Scientist: How does a nanobody get a grip on a site made of helices and loops, where greasy side chains lie among polar groups that give up water when covered? The target is an IrrE N-terminal-like domain-containing protein from Schumannella.

Its sequence is: MIDPWDAARRMGIRVETSAIPEAGRWYDDHRLILLRSGLGPVAERCTLAHELGHAALGHSTSTPRNERTADQWAALRLIDHGQLVRLAAAYPAQPTRWAYELDVTKKLMLAYLSGAADSRSAVRAAPPRDSRLSAPSAGRGR

The starting nanobody is: EVQLVESGGGVVQPGGSLRLSCVASRIIFRSNTFAWYRQTPGNQRDWLATIIMRDITVYADSVKGRFTVSRDNAKNTVYLQMNSLRPEDTALYYCRDLNNDYWGQGTLVTVSS

Predicted complex (target, then binder):
């Protein structure tokens, strides 16, 4: 498991909060992540990890596949496999409870539960010369 | 659009075996987490087994060692192999997609002399 703020620093990525409508944005040109102000700690940590997934996977466009693989990238780094196995035994078939006990969003829990088989060859090349990511970007001009 | 269909239920004697199948659509089968439940009249559905991804399996104590959950991705199918069946295993059996929270319609298993 990783600390997403520490990972952002190691990757040379600035992280700032802003009054944006979506939970997070990745700006490849600026190596900047914006997080929506007012997120709870779990949502903030998971959103940051998701945006780092875009950076690590070289995403420049916001496609359904890029969103899915960024979630899978984040989930694999925030979710401990051994803890999940124990939680699945203790709280049978309750993914929402597993997410709560693991301090992750339901979205990342579900990405983990859908994604281990995809890890070998999940990354698709981004279309060339398209730099939009995760959600409709406001662009650099703000 | 429920896209899960269970089959393989029937009547079997105590000590017998059945294999239940749950066929999922291609879209649903990209979900990698499914569970089996059973229900008797007037009672809540009881969880039996969960398969996470290809090979992580968890079982209720009441069926551990007798039931095995598995999957065949080429056929978009999840299986429940039930061995050493007992009269108390008589129930309507459901599969559930845990990613999308969909249920199948159920298949009836009756274990009787």
């Amino acid at each position: 498991m990783i600390d997403p703020w520490d990972a952002a620093r190691r990757m040379g990525i600035r992280v700032e909060t802003s009054a944006i409508p979506e939970a997070g944005r990745w700006y490849d040109d600026h190596r900047l992540i914006l997080l929506r102000s007012g997120l709870g700690p779990v949502a903030e940590r998971c959103t940051l990890a998701h945006e780092l997934g875009h950076a690590a996977l070289g995403h420049s466009t916001s496609t359904p596949r890029n969103e899915r693989t960024a979630d899978q990238w984040a989930a694999l780094r925030l979710i401990d496999h051994g803890q999940l196995v124990r939680l699945a035994a203790a709280y049978p078939a309750q993914p929402t409870r597993w997410a709560y006990e693991l301090d992750v969003t339901k979205k990342l829990m579900l990405a983990y539960l859908s994604g281990a088989a995809d890890s070998r060859s999940a990354v698709r090349a981004a279309p060339p010369r398209d730099s939009r990511l995760s959600a409709p970007s406001a662009g650099r001009g703000r | 659009e429920v896209q899960l269909v269970e089959s393989g239920g029937g009547v079997v004697q105590p000590g017998g075996s059945l294999r239940l199948s749950c066929v999922a659509s291609r879209i649903i089968f990209r979900s990698n987490t499914f569970a089996w439940y059973r229900q008797t009249p007037g009672n809540q559905r009881d969880w039996l087994a969960t398969i996470i991804m290809r090979d992580i399996t968890v079982y209720a104590d009441s069926v551990k060692g007798r039931f095995t959950v598995s999957r065949d991705n080429a056929k978009n199918t999840v299986y429940l192999q039930m061995n050493s069946l007992r009269p108390e295993d008589t129930a309507l059996y459901y599969c559930r997609d845990l990613n999308n929270d969909y249920w199948g319609q159920g298949t009836l298993v009756t274990v009787s002399s």

Colleague: Every structure and outcome here is computed rather than measured. Each variant is compared with the parent, meaning the best design so far, and numbering runs sequentially along each chain, not by an antibody scheme.

Scientist: If R96E is made in the binder's CDR3, would you expect a stronger or weaker binder?

Colleague: Much weaker, by prediction. R96 hydrogen-bonds to the backbone of target A93, while the glutamate variant has no reliable placement. Arginine can donate to a backbone carbonyl and glutamate cannot, which may explain the loss, though the charge reversal could also matter. R96 stays.

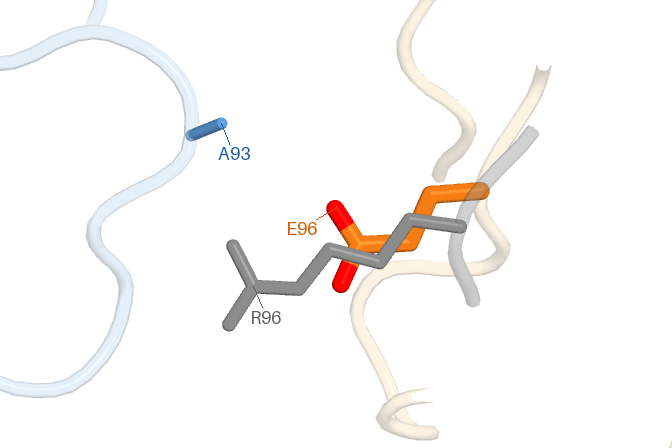
R96E beside target A93, with the old side chain gray, the new one orange and target residues blue. Here and below, any dashes link polar atoms that lie close in one sampled model; some don't hold up in repeat predictions, and the text doesn't count them.

Scientist: Are V58I in CDR2 and N99V in CDR3 together predicted to strengthen or weaken binding?

Colleague: To strengthen it greatly, and this variant becomes the parent. I58 rests against target A88 and A89, as valine does. V99 gives up asparagine's hydrogen bond to the backbone of target L110 but keeps the contact with target L113. Both mutations put more hydrocarbon against nonpolar side chains, which plausibly helps, but neither can be credited alone.

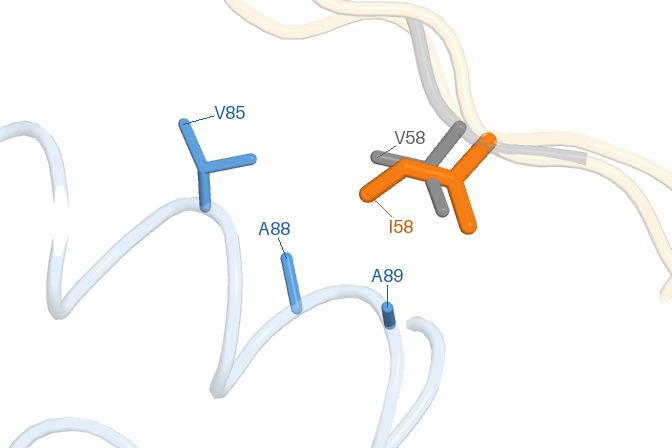
V58I with target V85, A88 and A89.

Scientist: If I56S in CDR2 and L98Y in CDR3 are the only differences from the parent, does binding remain the same?

Colleague: No, it is predicted to decrease, so neither is kept. Position 56 trades nonpolar contact with target H81 and V85 for a hydrogen bond to H81. Y98 retains leucine's contact with target A93, bonds to its backbone and reaches target W98. Elsewhere, binder I58 gains target V85, and binder R30 approaches the like-charged target R68. The new bonds may not repay that repulsion and the lost isoleucine surface.

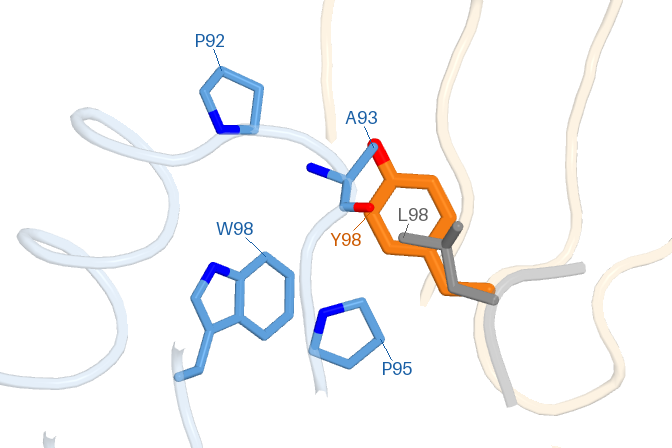
L98Y with target P92, A93, P95 and W98.

Scientist: Does combining F29Y in CDR1 with V99Y leave affinity intact?

Colleague: No, predicted affinity drops sharply, and the parent stands. Its F29 lies against target S114 and its V99 against target L113, but the variant cannot be placed with confidence. Tyrosine adds a hydroxyl at 29 and considerable bulk at 99, and either might crowd this end of the target helix.

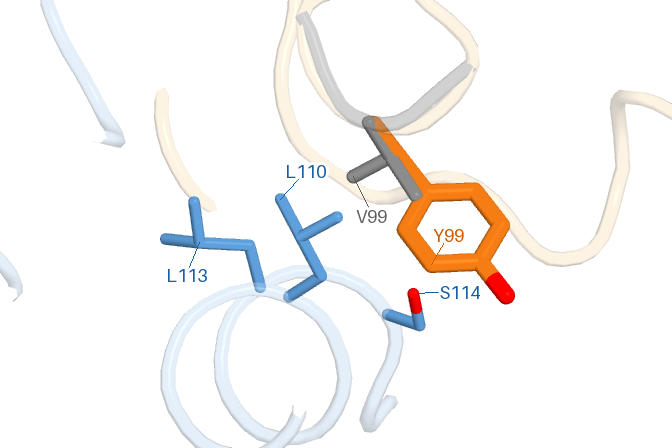
V99Y with target L110, L113 and S114.

Scientist: With I52L in CDR2, would you call the result stronger or weaker?

Colleague: Stronger in the prediction, making it the new parent. Leucine keeps isoleucine's contact with target W98 and adds target V85, although binder I56 loses target H81. The two side chains are the same size and branch at different carbons, so the gain may reflect a better fit in this particular loop.

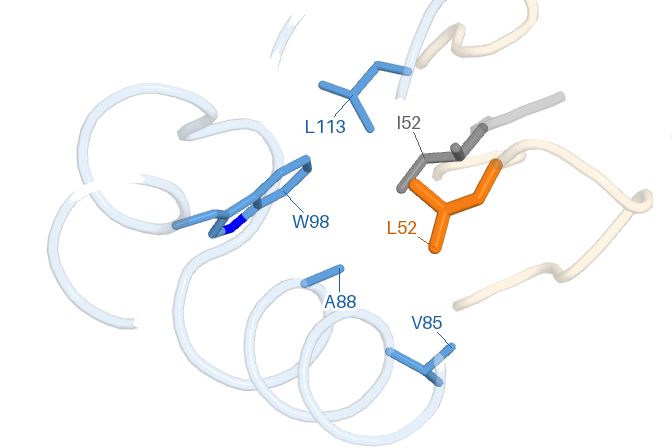
I52L among target V85, A88, W98 and L113.

Scientist: Is M53P, next door, predicted to strengthen or weaken binding?

Colleague: To strengthen it, and it is carried forward. Methionine touches target Y112, whereas proline touches both Y112 and L113. Binder L52 also gains target A88. Proline's ring restricts the backbone, so it may hold CDR2 in a shape that suits this nonpolar patch.

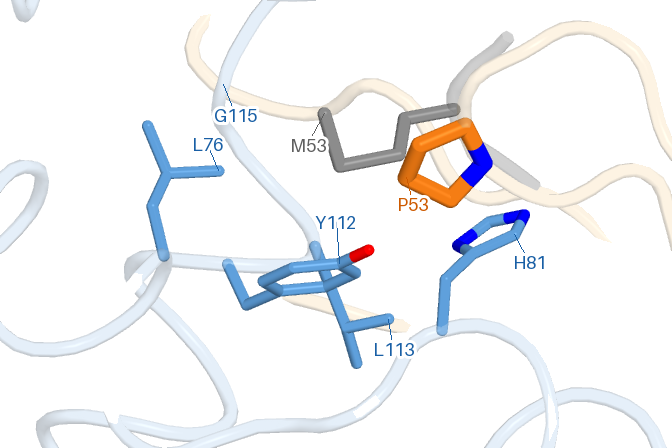
M53P with target H81, Y112, L113 and G115.

Scientist: If T33L in CDR1 and L98V are the only changes, does binding stay the same?

Colleague: No, computed binding falls steeply, and both are dropped. T33 sits against target L113 and hydrogen-bonds to its backbone through both main chain and side chain. L33 touches target L113 and W98 but makes neither bond. V98 keeps target A93 and adds P95, while binder N32 loses contact with target S114. The missing bonds are a likely cause, though this pair cannot separate the mutations.

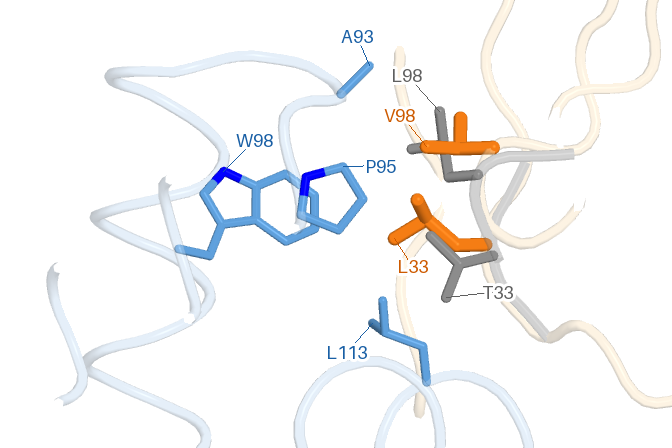
T33L and L98V with target A93, P95, W98 and L113.

Scientist: Does affinity survive R54I in CDR2 together with V99S?

Colleague: No, it is predicted to drop a long way, so the parent is unchanged. There, R54 leans on target H81 and V99 on target L113; the variant gives no trustworthy arrangement. A small polar serine would probably cover that leucine poorly, but R54I may share the blame.

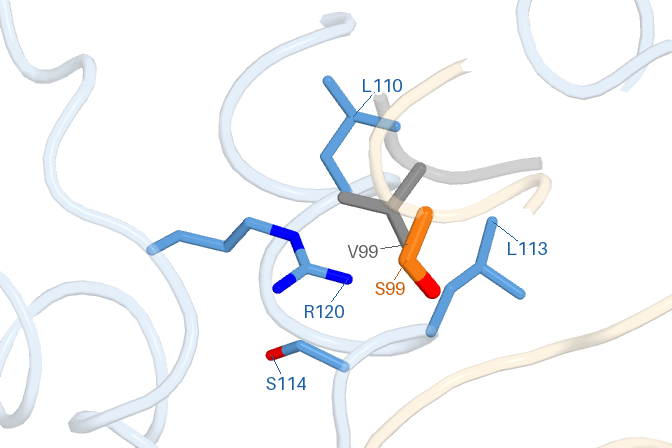
V99S with target L110, L113, S114 and R120.

Scientist: Would R54G alone make a stronger or weaker binder?

Colleague: Neither; predicted binding is comparable, and the parent keeps R54. Glycine loses the contact with target H81 and finds no lasting replacement, and binder P53 loses target Y112. This suggests that the arginine's contact is dispensable, or that glycine's backbone freedom compensates for it.

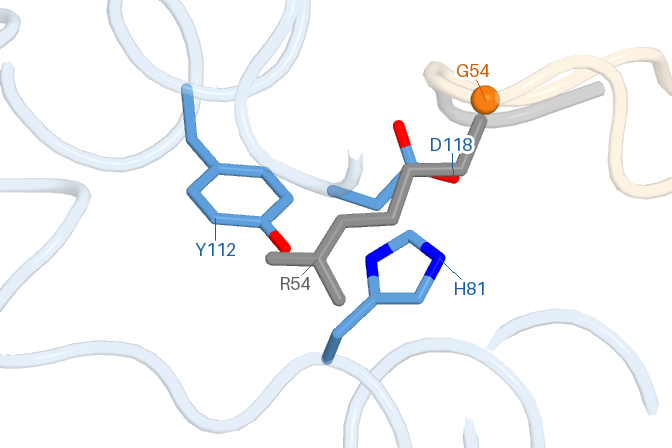
R54G with target H81, Y112 and D118.

Scientist: Is T33Y predicted to strengthen or weaken binding?

Colleague: To weaken it severely, so T33 stays. The parent's threonine is hydrogen-bonded to the backbone of target L113, and no dependable complex emerges with tyrosine. Tyrosine also has a hydroxyl, but at the far end of a large ring, probably too distant to do the same job.

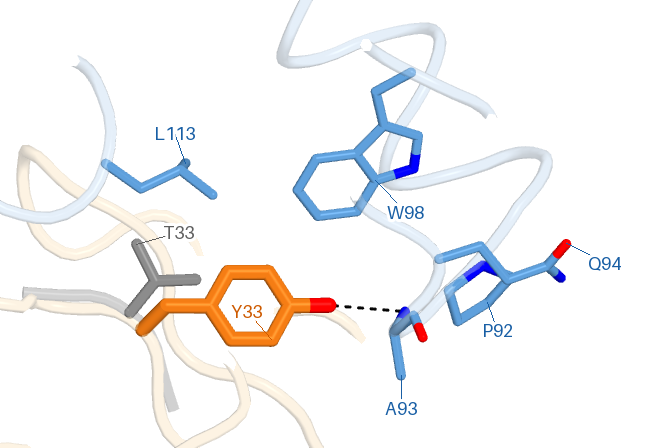
T33Y with target P92, A93, Q94, W98 and L113.

Scientist: If I58S is the only difference from the parent, is binding unchanged?

Colleague: No, it is expected to decrease, and I58 is retained. Isoleucine covers target A88 and A89, whereas serine makes no consistent contact. Binder F29 picks up target R68, evidently without making up the difference. Alanine side chains offer only methyl groups, so a short polar residue seems a poor partner.

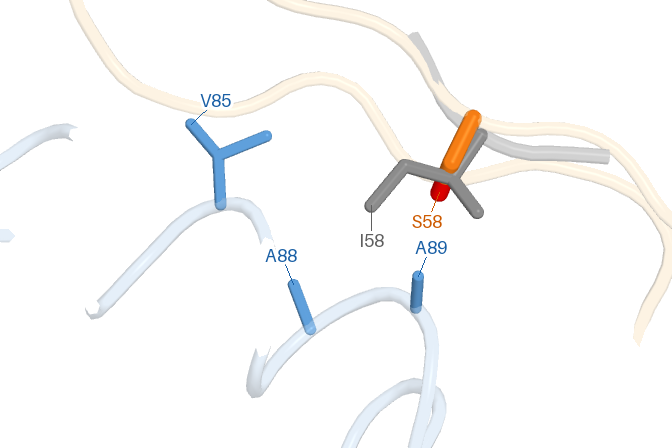
I58S with target V85, A88 and A89.

Scientist: Does L52D leave affinity intact?

Colleague: No, modelled affinity drops heavily, and the mutation is discarded. L52 nestles among target V85, A88 and W98, while the aspartate variant's position is uncertain. Burying a carboxylate there would presumably strip away its water with no opposite charge to compensate.

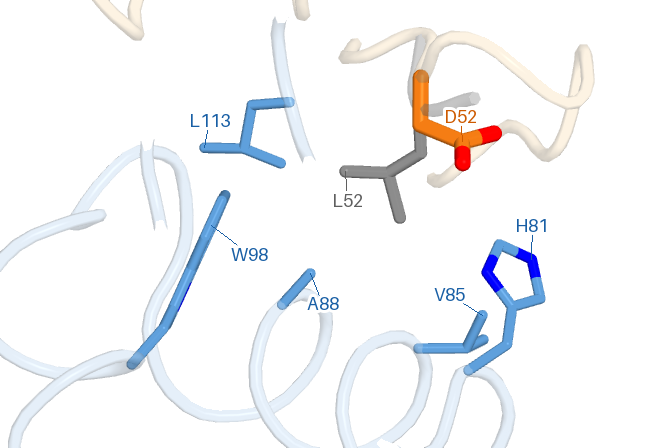
L52D with target V85, A88, W98 and L113.

Scientist: And with L52W, would you expect stronger or weaker binding?

Colleague: Far weaker, as predicted, so the parent holds. Tryptophan keeps target A88 and W98, loses V85, and reaches H81, L84, Y112 and L113. Meanwhile binder N32 loses its main-chain hydrogen bond with target L113 and its contact with S114, and binder P53 loses target Y112. The large ring appears to win its contacts by displacing its neighbors.

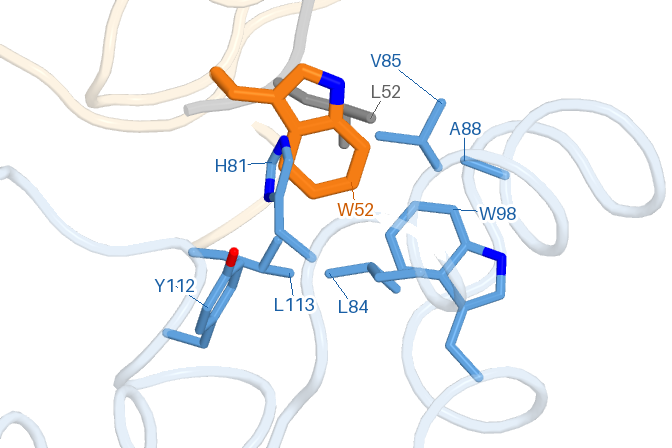
L52W among target H81, L84, V85, A88, W98, Y112 and L113.

Scientist: Is the reversion L52I predicted to strengthen or weaken binding?

Colleague: Neither; predicted binding stays about the same, and L52 remains. Isoleucine keeps target V85, A88 and W98 and adds L84. Binder F29 gains target R68, while binder T33 loses its main-chain bond with target L113. Leucine's earlier advantage may depend on context, since position 53 is now proline.

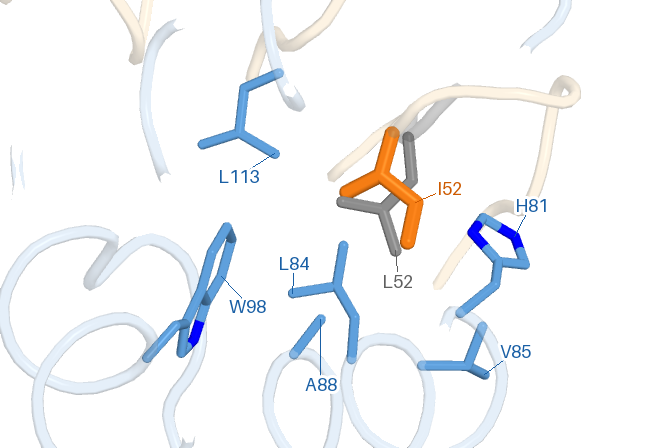
L52I with target L84, V85, A88 and W98.

Scientist: With T33I as the sole change, would binding remain the same?

Colleague: No, it is predicted to decrease greatly, and T33 is kept. The nanobody adopts a different pose, with I33 touching target L34 instead of bonding to target L113. Isoleucine branches like threonine but is larger and lacks the hydroxyl, which suggests that branching alone cannot hold CDR1 in place.

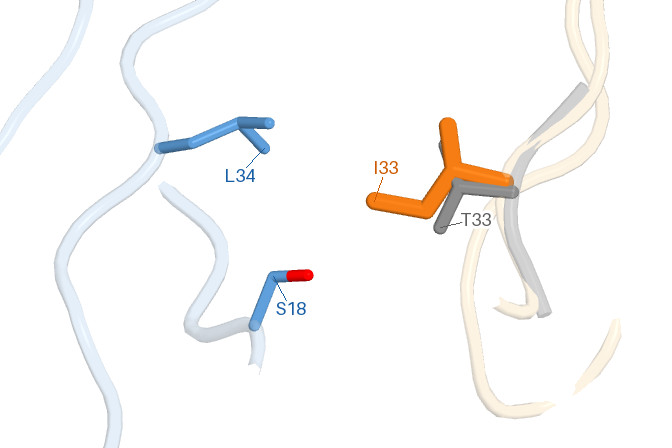
T33I with target S18 and L34.

Scientist: Do S31I and A35R, both in CDR1, leave affinity intact?

Colleague: No, computed affinity is far lower, and neither goes forward. In the parent, S31 only grazes target L113 and S114, and A35 just brushes target A93. The variant has no convincing binding geometry, so its contacts cannot explain the loss. There may simply be too little room for a larger side chain at one or both positions.

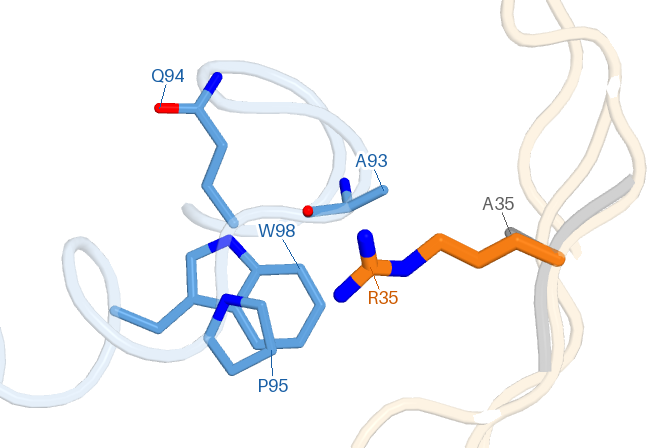
A35R with target A93, Q94, P95 and W98.

Scientist: If R54T is made, is the result a stronger or weaker binder?

Colleague: Weaker, according to the prediction, so R54 stays. Threonine still touches target H81, and binder L98 gains target W98. However, binder L52 loses target V85 and A88, and binder N32 loses its main-chain bond with target L113. Since glycine is tolerated here, the trouble may be that threonine's branching close to the backbone shifts the loop.

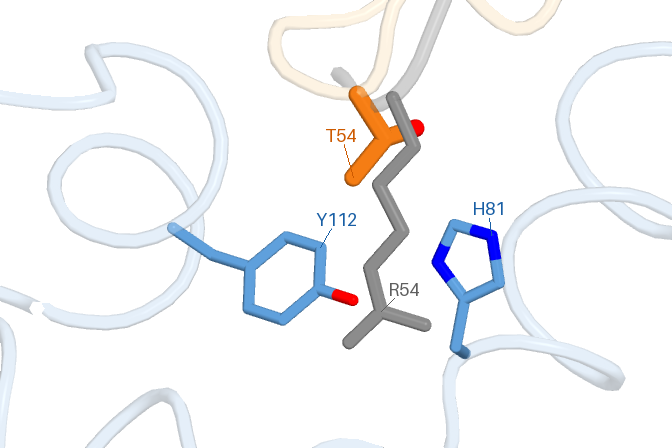
R54T with target H81 and Y112.

Scientist: Which design comes out best overall?

Colleague: The one carrying I52L, M53P, V58I and N99V. It is predicted to bind far better than the starting nanobody, and its interface is modelled with confidence.

Its sequence is: EVQLVESGGGVVQPGGSLRLSCVASRIIFRSNTFAWYRQTPGNQRDWLATILPRDITIYADSVKGRFTVSRDNAKNTVYLQMNSLRPEDTALYYCRDLVNDYWGQGTLVTVSS

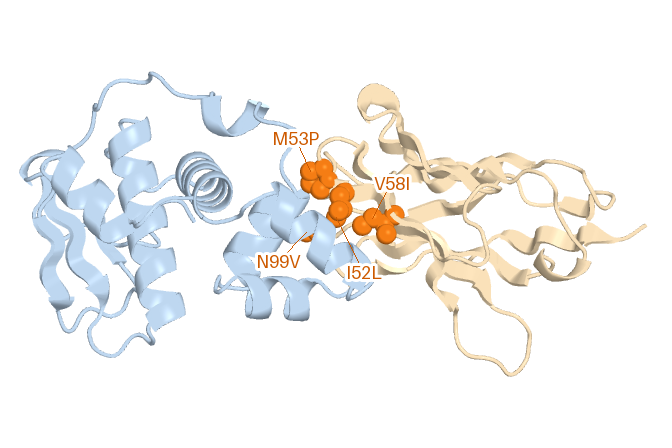
The whole final complex, with the target pale blue, the binder pale orange and the side chains that differ from the start as orange spheres.

Scientist: So what does this target want from a binder?

Colleague: The predictions favor moderately sized nonpolar side chains against its helices. That means leucine or isoleucine at binder position 52 for target V85, A88 and W98, proline at 53 for target Y112 and L113, and isoleucine at 58 for target A88 and A89. Binder I56, L98 and V99 cover target V85, A93 and L113 respectively, though their evidence comes only from paired mutations. The predictions also favor keeping hydrogen bonds to the target's backbone, from binder N32 and T33 to L113 and from binder R96 to A93.

They disfavor larger replacements for T33, an acid at 52 or 96, tryptophan at 52 and serine at 58. Position 54 accepts arginine or glycine but fares worse with threonine. Above all, extra contact at one position seems a poor trade when it costs the hydrogen bonds between CDR1 and the target's backbone.